Scientist: A phenylalanine sits in a loop just past a helix, with acidic residues nearby. That is our site on the DUF6894 domain-containing protein from Methylobacterium durans, and the binder is an antibody Fv.

The target sequence is MKTPRYFIDLHDGSGLLRDDEGFELPDEEAARGKLTSILGRVAREFLPDTDQQVFTAAVRDQTGKVILRARLSLEVERTN

The starting design is VH: EVKLQESGPSLVKPSQTLSLTCSVTGDSITRRHWSWIRQFPGNRLEYMGFVSSKGRTKYNPSLKSRISITRDTSKNQYYLDLNSVTTEDTAVYYCANQYGDYWGQGTTVTVSS VL: DIELTQSPATLSVTPGNSVSISCRASQSLDLGWPYNLMFWYQQKSHESPRLLIKYTKTLESGIPSRFSGSGSGTDFTLSINSVETEDLAVYFCQQRYNQILTFGGGTKLEIK

Backbone model:
Amino acid sequence: MKTPRYFIDLHDGSGLLRDDEGFELPDEEAARGKLTSILGRVAREFLPDTDQQVFTAAVRDQTGKVILRARLSLEVERTN
Amino acid sequence: EVKLQESGPSLVKPSQTLSLTCSVTGDSITRRHWSWIRQFPGNRLEYMGFVSSKGRTKYNPSLKSRISITRDTSKNQYYLDLNSVTTEDTAVYYCANQYGDYWGQGTTVTVSS
Amino acid sequence: DIELTQSPATLSVTPGNSVSISCRASQSLDLGWPYNLMFWYQQKSHESPRLLIKYTKTLESGIPSRFSGSGSGTDFTLSINSVETEDLAVYFCQQRYNQILTFGGGTKLEIK
């Protein structure tokens, strides 16, 4: 049985973290779930730039093609 | 290229306030978080705290009652004030960006009478 | 708070041999992803610390490929393959979770 493998990369503003290991996941919907889970956990654990912080992440399939991207941003605005 | 340089007194008497300046060139201090880290005799490193790109601070709880980190964006400098020092505060003091890509060369501060 | 325990405190090695330095966290750093907010620094005598390894295993630009990092959960390792005399230094691990930055106690690498 051959389970597809997906790779999840992150860019945190200081550089690209390329995933060379990947995850055995049954389909793209599972990869989407993994992407959003990792992004949320990483964002919680990173030291905040409290007013502006952007994380982007991508899923690559086994051919190297980026099939999904996600962007998580924090923006705090004073309303004066 | 971002560069950091510490300055201030090398000798401080017990009970006084240790005051240090970090001068930053090559980037605006409003673009990053900036930290103070000290290294005791025997190599132990202690993270003291940071000032954020927006001027917010967070301090190591062990220093919370004694430490203040401030900045002057017009001079592109940030500062450390450590109150009520004792000989246990003798260390090399470093300024650095939060993620440790850039460090100053360090300044030795001795606390003794 | 997350405490980091490095071992050993001191290593002596003959050039050309390999070494490993351990860093153990007081609680799991697992993010469900192969990278963690674990960093390694090298500090040579009379110098400031120099970043070697980012996010558990990513080499900082300009760092020789003989350095590598690995680990997950509570156990992390810095490895130096074929140690060179220039590698004489103290090595520190550092975690960066949730604004709580802590360093390991350091490992002094001596060259025989």

Colleague: That residue is Phe46. Every structure and binding effect here is computed, so however believable, none is a measurement. H: and L: mark the antibody's heavy and light chains, each numbered sequentially, and target residues have no prefix. Each step is compared with the parent sequence, the best design up to that point.

Scientist: We begin with L:Y35N and L:Y55F. L:Tyr35 lies against Arg18 and hydrogen-bonds to its backbone, while L:Tyr55 touches Leu17 and hydrogen-bonds to Asp12. What happens?

Colleague: Predicted binding is reduced, and no reliable pose emerges. Asn loses the ring and Phe the hydroxyl, so either could be responsible.

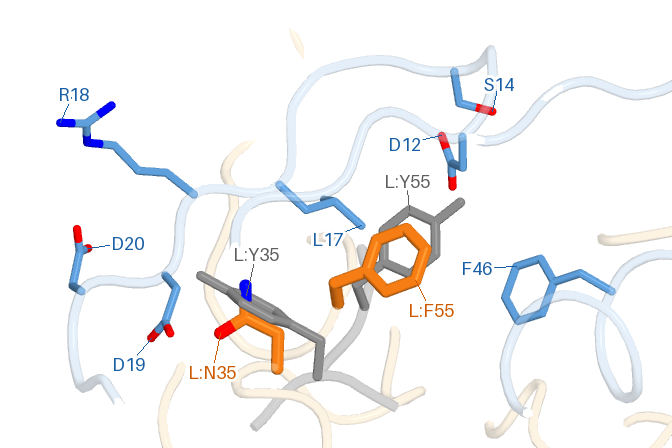
L:Y35N and L:Y55F near Asp12, Leu17 and Arg18, with old side chains gray, new ones orange and target residues blue. Here and below, any dashes link polar atoms that lie close in one sampled model; the text counts only contacts that most of the models share.

Scientist: What about H:Y99A with L:Y55N? H:Tyr99 has no steady contact, and L:Tyr55 meets Asp12 and Leu17.

Colleague: The pair is expected to hurt, and its placement is uncertain. Asn probably covers Leu17 poorly, though the heavy-chain edit may contribute.

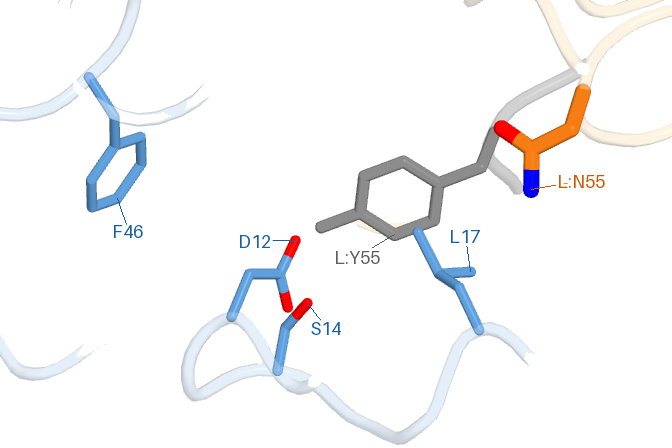
L:Y55N beside Asp12, Leu17 and Phe46.

Scientist: And H:Q98Y with L:Y55W? H:Gln98 rests on Leu47, and L:Tyr55 again has Asp12 and Leu17.

Colleague: That is a predicted gain, and both edits enter the parent sequence. L:Trp55 lies against Leu17 and Phe46 without the Asp12 bond, while H:Tyr98 makes no steady contact. The larger ring may cover more hydrophobic surface, but neither edit is isolated.

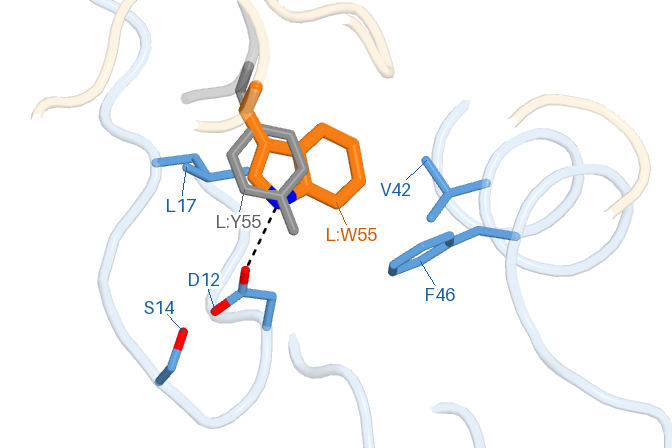
L:Y55W among Asp12, Leu17, Val42 and Phe46.

Scientist: Next come L:G32I and L:W55Y. The backbone of L:Gly32 hydrogen-bonds to Lys34, and L:Trp55 covers Leu17 and Phe46.

Colleague: The predicted loss is large, with no dependable pose. Glycine allows backbone angles that branched Ile disfavors, so the loop may be strained, although position 55 also changes.

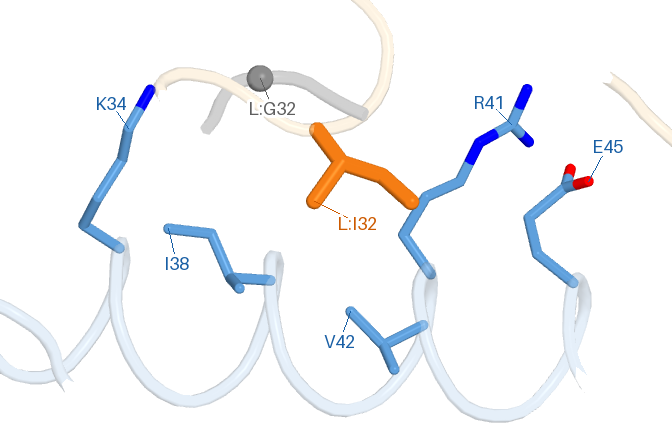
L:G32I near Lys34, Ile38 and Arg41.

Scientist: How do L:L31D and L:Y35R fare? L:Leu31 bonds to Arg41 through its backbone, and L:Tyr35 contacts Leu17 and Arg18.

Colleague: They are expected to reduce affinity sharply, and the complex cannot be modelled with confidence. Both put charge in place of largely nonpolar side chains, and L:Arg35 might also repel Arg18.

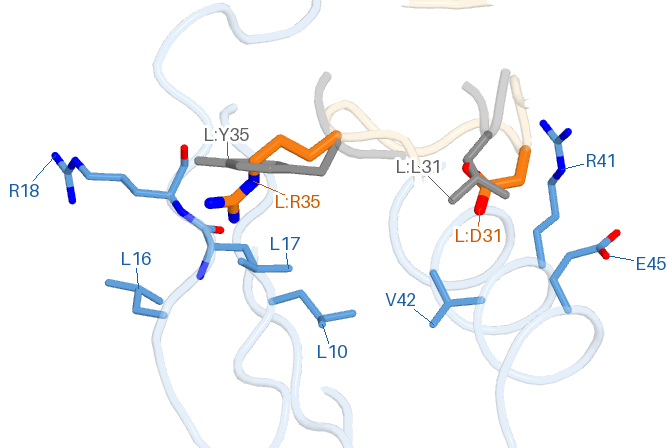
L:L31D and L:Y35R laid onto the earlier pose, near Leu17, Arg18 and Arg41.

Scientist: What does H:K54R do? The lysine only grazes Thr50.

Colleague: Predicted binding is essentially unchanged, so the parent sequence stays. H:Arg54 forms a salt bridge with Asp51, while L:Leu31 loses its backbone bond to Arg41. These may cancel, or the bridge may be worth little in competition with water.

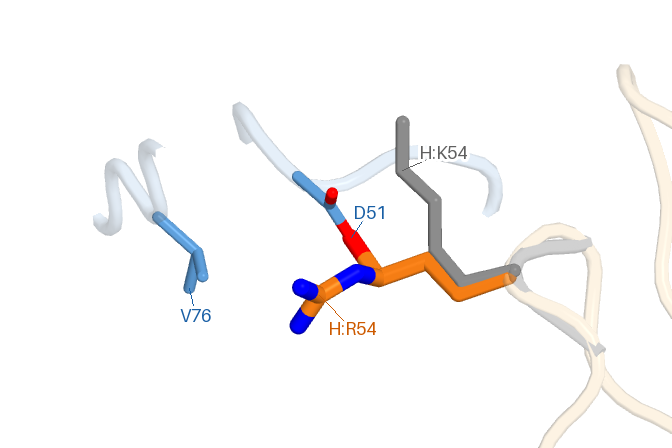
H:K54R near Asp51 and Val76, with the old binder laid onto the new pose.

Scientist: Then H:R56K with L:Y35D? H:Arg56 touches Asp49 and lies near the similarly charged Arg78. L:Tyr35 sits on Leu17 and Arg18.

Colleague: These are predicted to be very harmful, leaving no trustworthy pose. Lys keeps the charge, so I suspect the Asp more: it cannot cover Leu17 as a ring does and may repel Asp19.

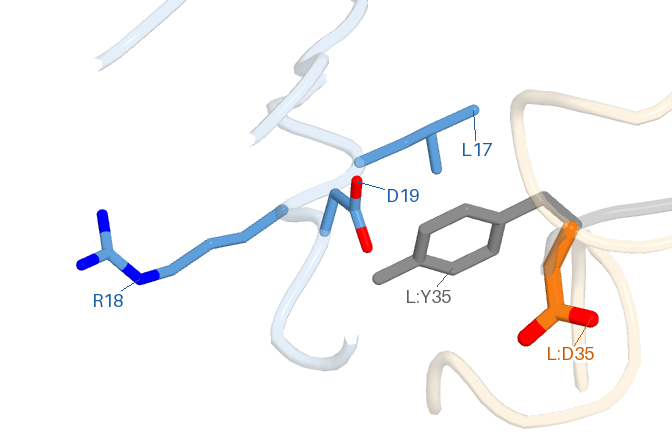
L:Y35D laid onto the earlier pose, beside Leu17, Arg18 and Asp19.

Scientist: Suppose those two residues, with the same contacts, change by H:R56P and L:Y35S.

Colleague: It is a predicted loss, again without a settled pose. Ser is probably too short to replace the tyrosine, and Pro could distort the heavy-chain loop.

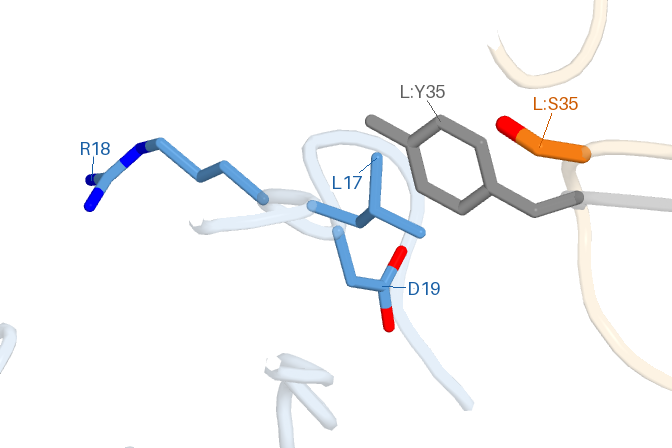
L:Y35S beside Leu17, Arg18 and Asp19.

Scientist: What of L:L31V and L:L37I? L:Leu31 has its backbone bond to Arg41, and L:Leu37 leans on Glu45.

Colleague: Together they are expected to hurt, and the binding geometry is unresolved. Both stay hydrophobic but branch closer to the backbone, which might disturb the loop's shape.

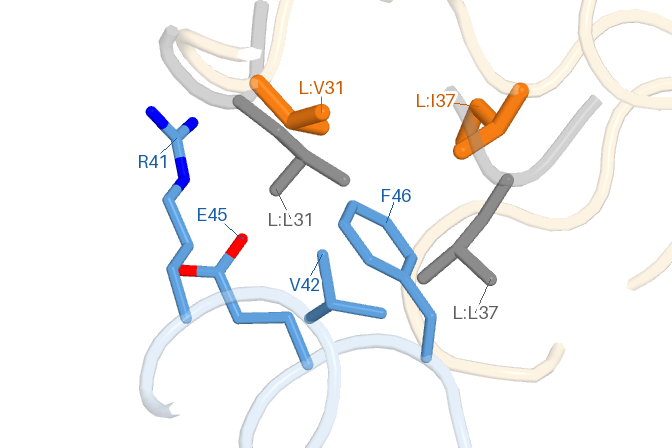
L:L31V and L:L37I near Arg41, Val42, Glu45 and Phe46.

Scientist: Now L:L31I with L:W55Y, replacing the leucine bonded to Arg41 and the tryptophan on Leu17 and Phe46?

Colleague: Predicted binding is reduced. L:Ile31 touches Arg41 without the backbone bond, and L:Asn98 loses its backbone bond to Glu45. L:Tyr55 keeps both hydrophobic partners and hydrogen-bonds to Asp12. The missing backbone bonds may outweigh that addition, but I cannot separate the edits.

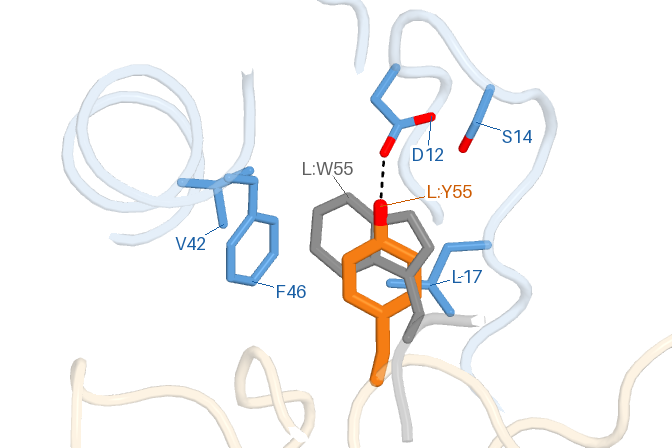
L:W55Y among Asp12, Leu17 and Phe46.

Scientist: What about H:Y99R? That tyrosine just brushes Phe46.

Colleague: It is predicted to be helpful and joins the parent sequence. H:Arg99 lies against Ser14 and hydrogen-bonds to it, and H:Arg56 now meets Val76. A long, positive side chain plausibly suits a region with so many aspartates.

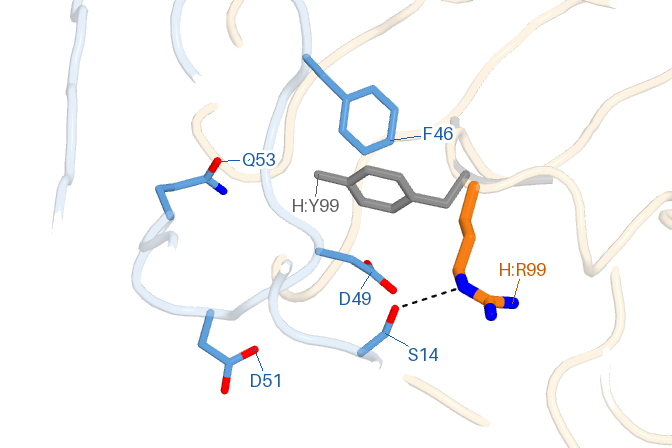
H:Y99R near Ser14, Phe46 and Asp49.

Scientist: Take L:L29D with L:Y35W. L:Leu29 has no lasting contact, while L:Tyr35 holds Leu17 and the Arg18 backbone.

Colleague: The result is a large predicted loss with no convincing pose. Trp is aromatic but bulkier and lacks the hydroxyl, so it may fit badly. This pair alone cannot tell us which edit matters.

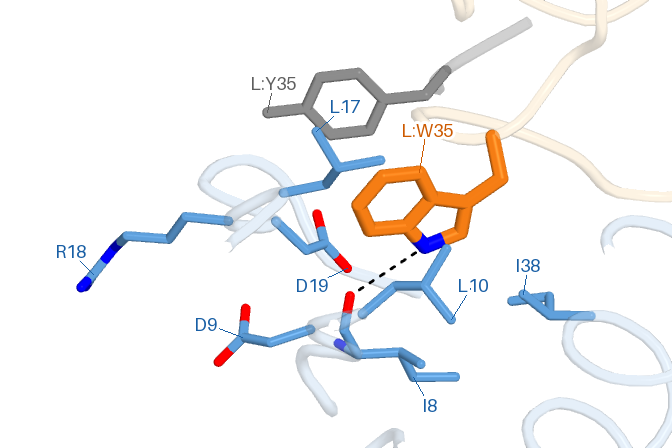
L:Y35W near Leu10, Leu17, Arg18 and Asp19.

Scientist: And L:L29D with L:R96P? The leucine still has no steady partner, and L:Arg96 rests against Phe46.

Colleague: Predicted binding is improved, and both edits carry forward. L:Pro96 stays on Phe46, and L:Asp29 skims Arg41. H:Arg99 trades its Ser14 bond for a salt bridge and a bond to the backbone of Asp12, and also reaches Phe46. The L:Leu31 bond to Arg41 and the L:Tyr97 contact with Glu45 disappear. Removing one arginine may make room for the other, though the edits share the credit.

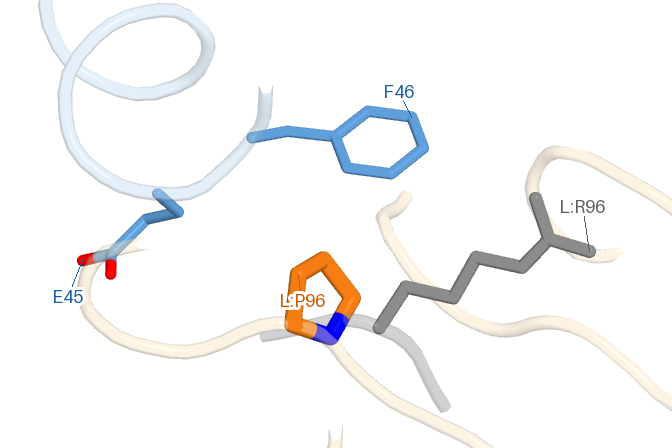
L:R96P beside Glu45 and Phe46.

Scientist: How about H:Y98R? In this parent sequence, H:Tyr98 lies against Phe46 and Leu47.

Colleague: It is expected to hurt badly. H:Arg98 makes only glancing contact with Glu45 and Phe46. L:Gln99 gains bonds to Arg44 and Glu45, but H:Arg32 loses its Asp49 salt bridge and H:Arg99 its bond to the Asp12 backbone. This hydrophobic spot seems to prefer a ring to a charge.

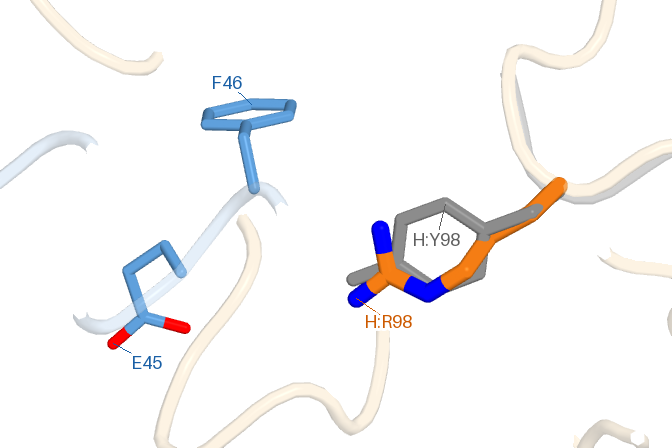
H:Y98R near Glu45 and Phe46, with the old binder laid onto the new pose.

Scientist: What happens with L:N98L? The asparagine's backbone hydrogen-bonds to Glu45.

Colleague: Predicted binding is greatly reduced. L:Leu98 keeps that bond and adds contact with Arg44, so local contacts do not explain it. Farther away, H:Arg31 loses its Asp51 salt bridge and L:Gly32 its Lys34 bond, perhaps reflecting an altered loop shape.

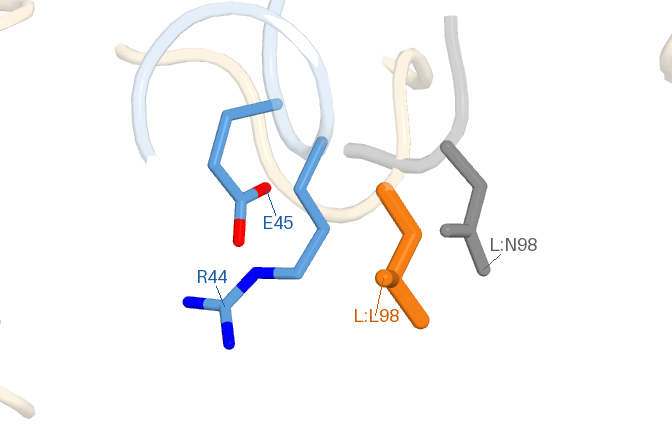
L:N98L beside Arg44 and Glu45.

Scientist: And L:Y35W by itself, replacing the ring on Leu17 and Arg18?

Colleague: That is a large predicted loss. L:Trp35 scarcely reaches Arg18 and Asp19, and the bond to the Arg18 backbone is gone. L:Trp33 loses its packing against Ile8, and the Lys34 bond and Asp49 salt bridge vanish too. The bigger ring probably unsettles the loop, which could also explain its earlier result with L:L29D.

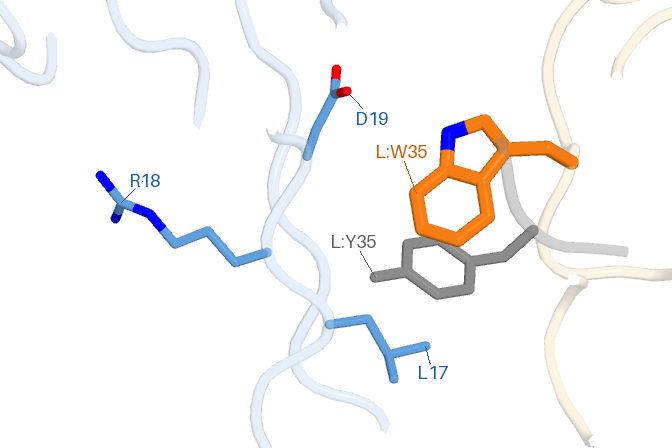
L:Y35W beside Leu17, Arg18 and Asp19.

Scientist: What if L:Y35W comes with L:W55Y? L:Tyr35 has the same partners, and L:Trp55 now touches Leu10, Leu17, Val42 and Phe46 and hydrogen-bonds to Asp12.

Colleague: The combination is predicted to be very harmful. The pose shifts, and L:Trp35 reaches Ile8, Leu10, Phe23 and Ile38, the patch L:Trp33 occupies in the parent sequence. L:Tyr55 keeps the tryptophan's partners. H:Lys54 gains a salt bridge, but H:Arg31 and H:Arg32 lose theirs. The new packing apparently cannot make up for displacing the interface.

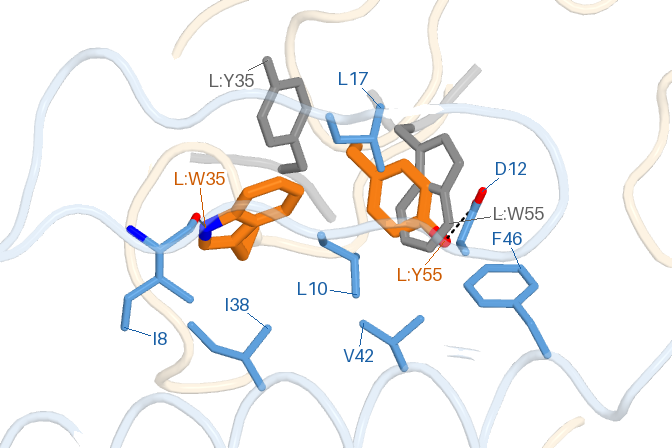
L:Y35W and L:W55Y among Ile8, Leu10, Leu17, Ile38 and Phe46.

Scientist: What about L:W33S? L:Trp33 hydrogen-bonds to the Ile8 backbone and nestles among Ile8, Asp9, Leu10, Leu17, Phe23 and Ile38.

Colleague: It is expected to reduce affinity greatly. L:Ser33 only hydrogen-bonds to Glu21, the pose shifts, and the H:Arg31 and H:Arg32 salt bridges break. Serine cannot fill that hydrophobic space, which suggests the tryptophan is an anchor.

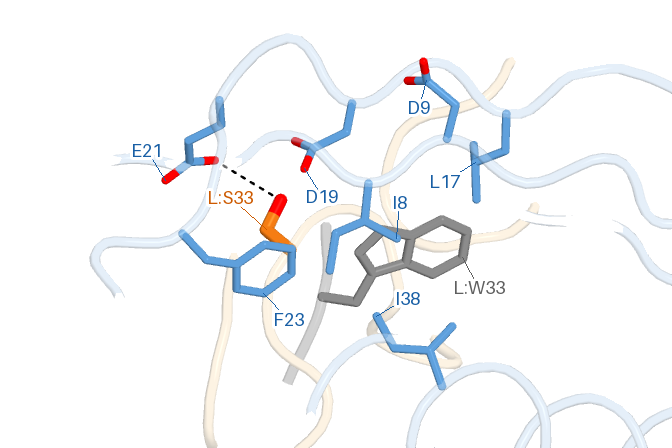
L:W33S near Ile8, Leu17, Glu21, Phe23 and Ile38.

Scientist: Which design comes out best overall?

Colleague: The one carrying H:Q98Y, H:Y99R, L:L29D, L:Y55W and L:R96P. Its predicted binding is greatly improved over the start, and its interface is modelled with confidence.

Its sequence is VH: EVKLQESGPSLVKPSQTLSLTCSVTGDSITRRHWSWIRQFPGNRLEYMGFVSSKGRTKYNPSLKSRISITRDTSKNQYYLDLNSVTTEDTAVYYCANYRGDYWGQGTTVTVSS VL: DIELTQSPATLSVTPGNSVSISCRASQSDDLGWPYNLMFWYQQKSHESPRLLIKWTKTLESGIPSRFSGSGSGTDFTLSINSVETEDLAVYFCQQPYNQILTFGGGTKLEIK

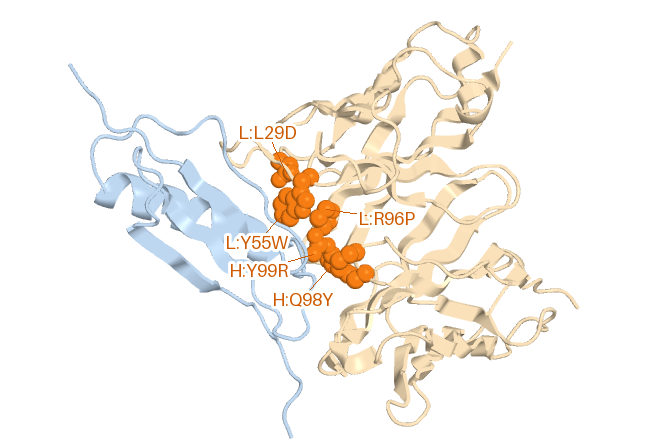
The whole final complex, with the target pale blue, the binder pale orange and side chains that differ from the start as orange spheres.

Scientist: So what does this target want from a binder?

Colleague: The predictions favor an aromatic core. L:Trp33 fills the patch around Ile8, Leu10, Phe23 and Ile38, and L:Tyr35 covers Leu17 while bonding to the Arg18 backbone. Phe46 is surrounded by H:Tyr98, L:Trp55 and L:Pro96, though the case for the latter two rests on paired edits.

Around that core, they favor arginines facing aspartates: H:Arg99 at Asp12, H:Arg32 at Asp49 and H:Arg31 at Asp51. They also favor keeping L:Gly32 and L:Asn98, whose backbones bond to Lys34 and Glu45.

They argue against shrinking L:Trp33, enlarging L:Tyr35, putting a positive charge in place of H:Tyr98 or swapping L:Asn98 for leucine. More tentatively, they disfavor small or charged replacements for L:Tyr35 and substitutions at L:Leu31. An extra contact counts for little in these predictions when it comes with losses elsewhere in the interface.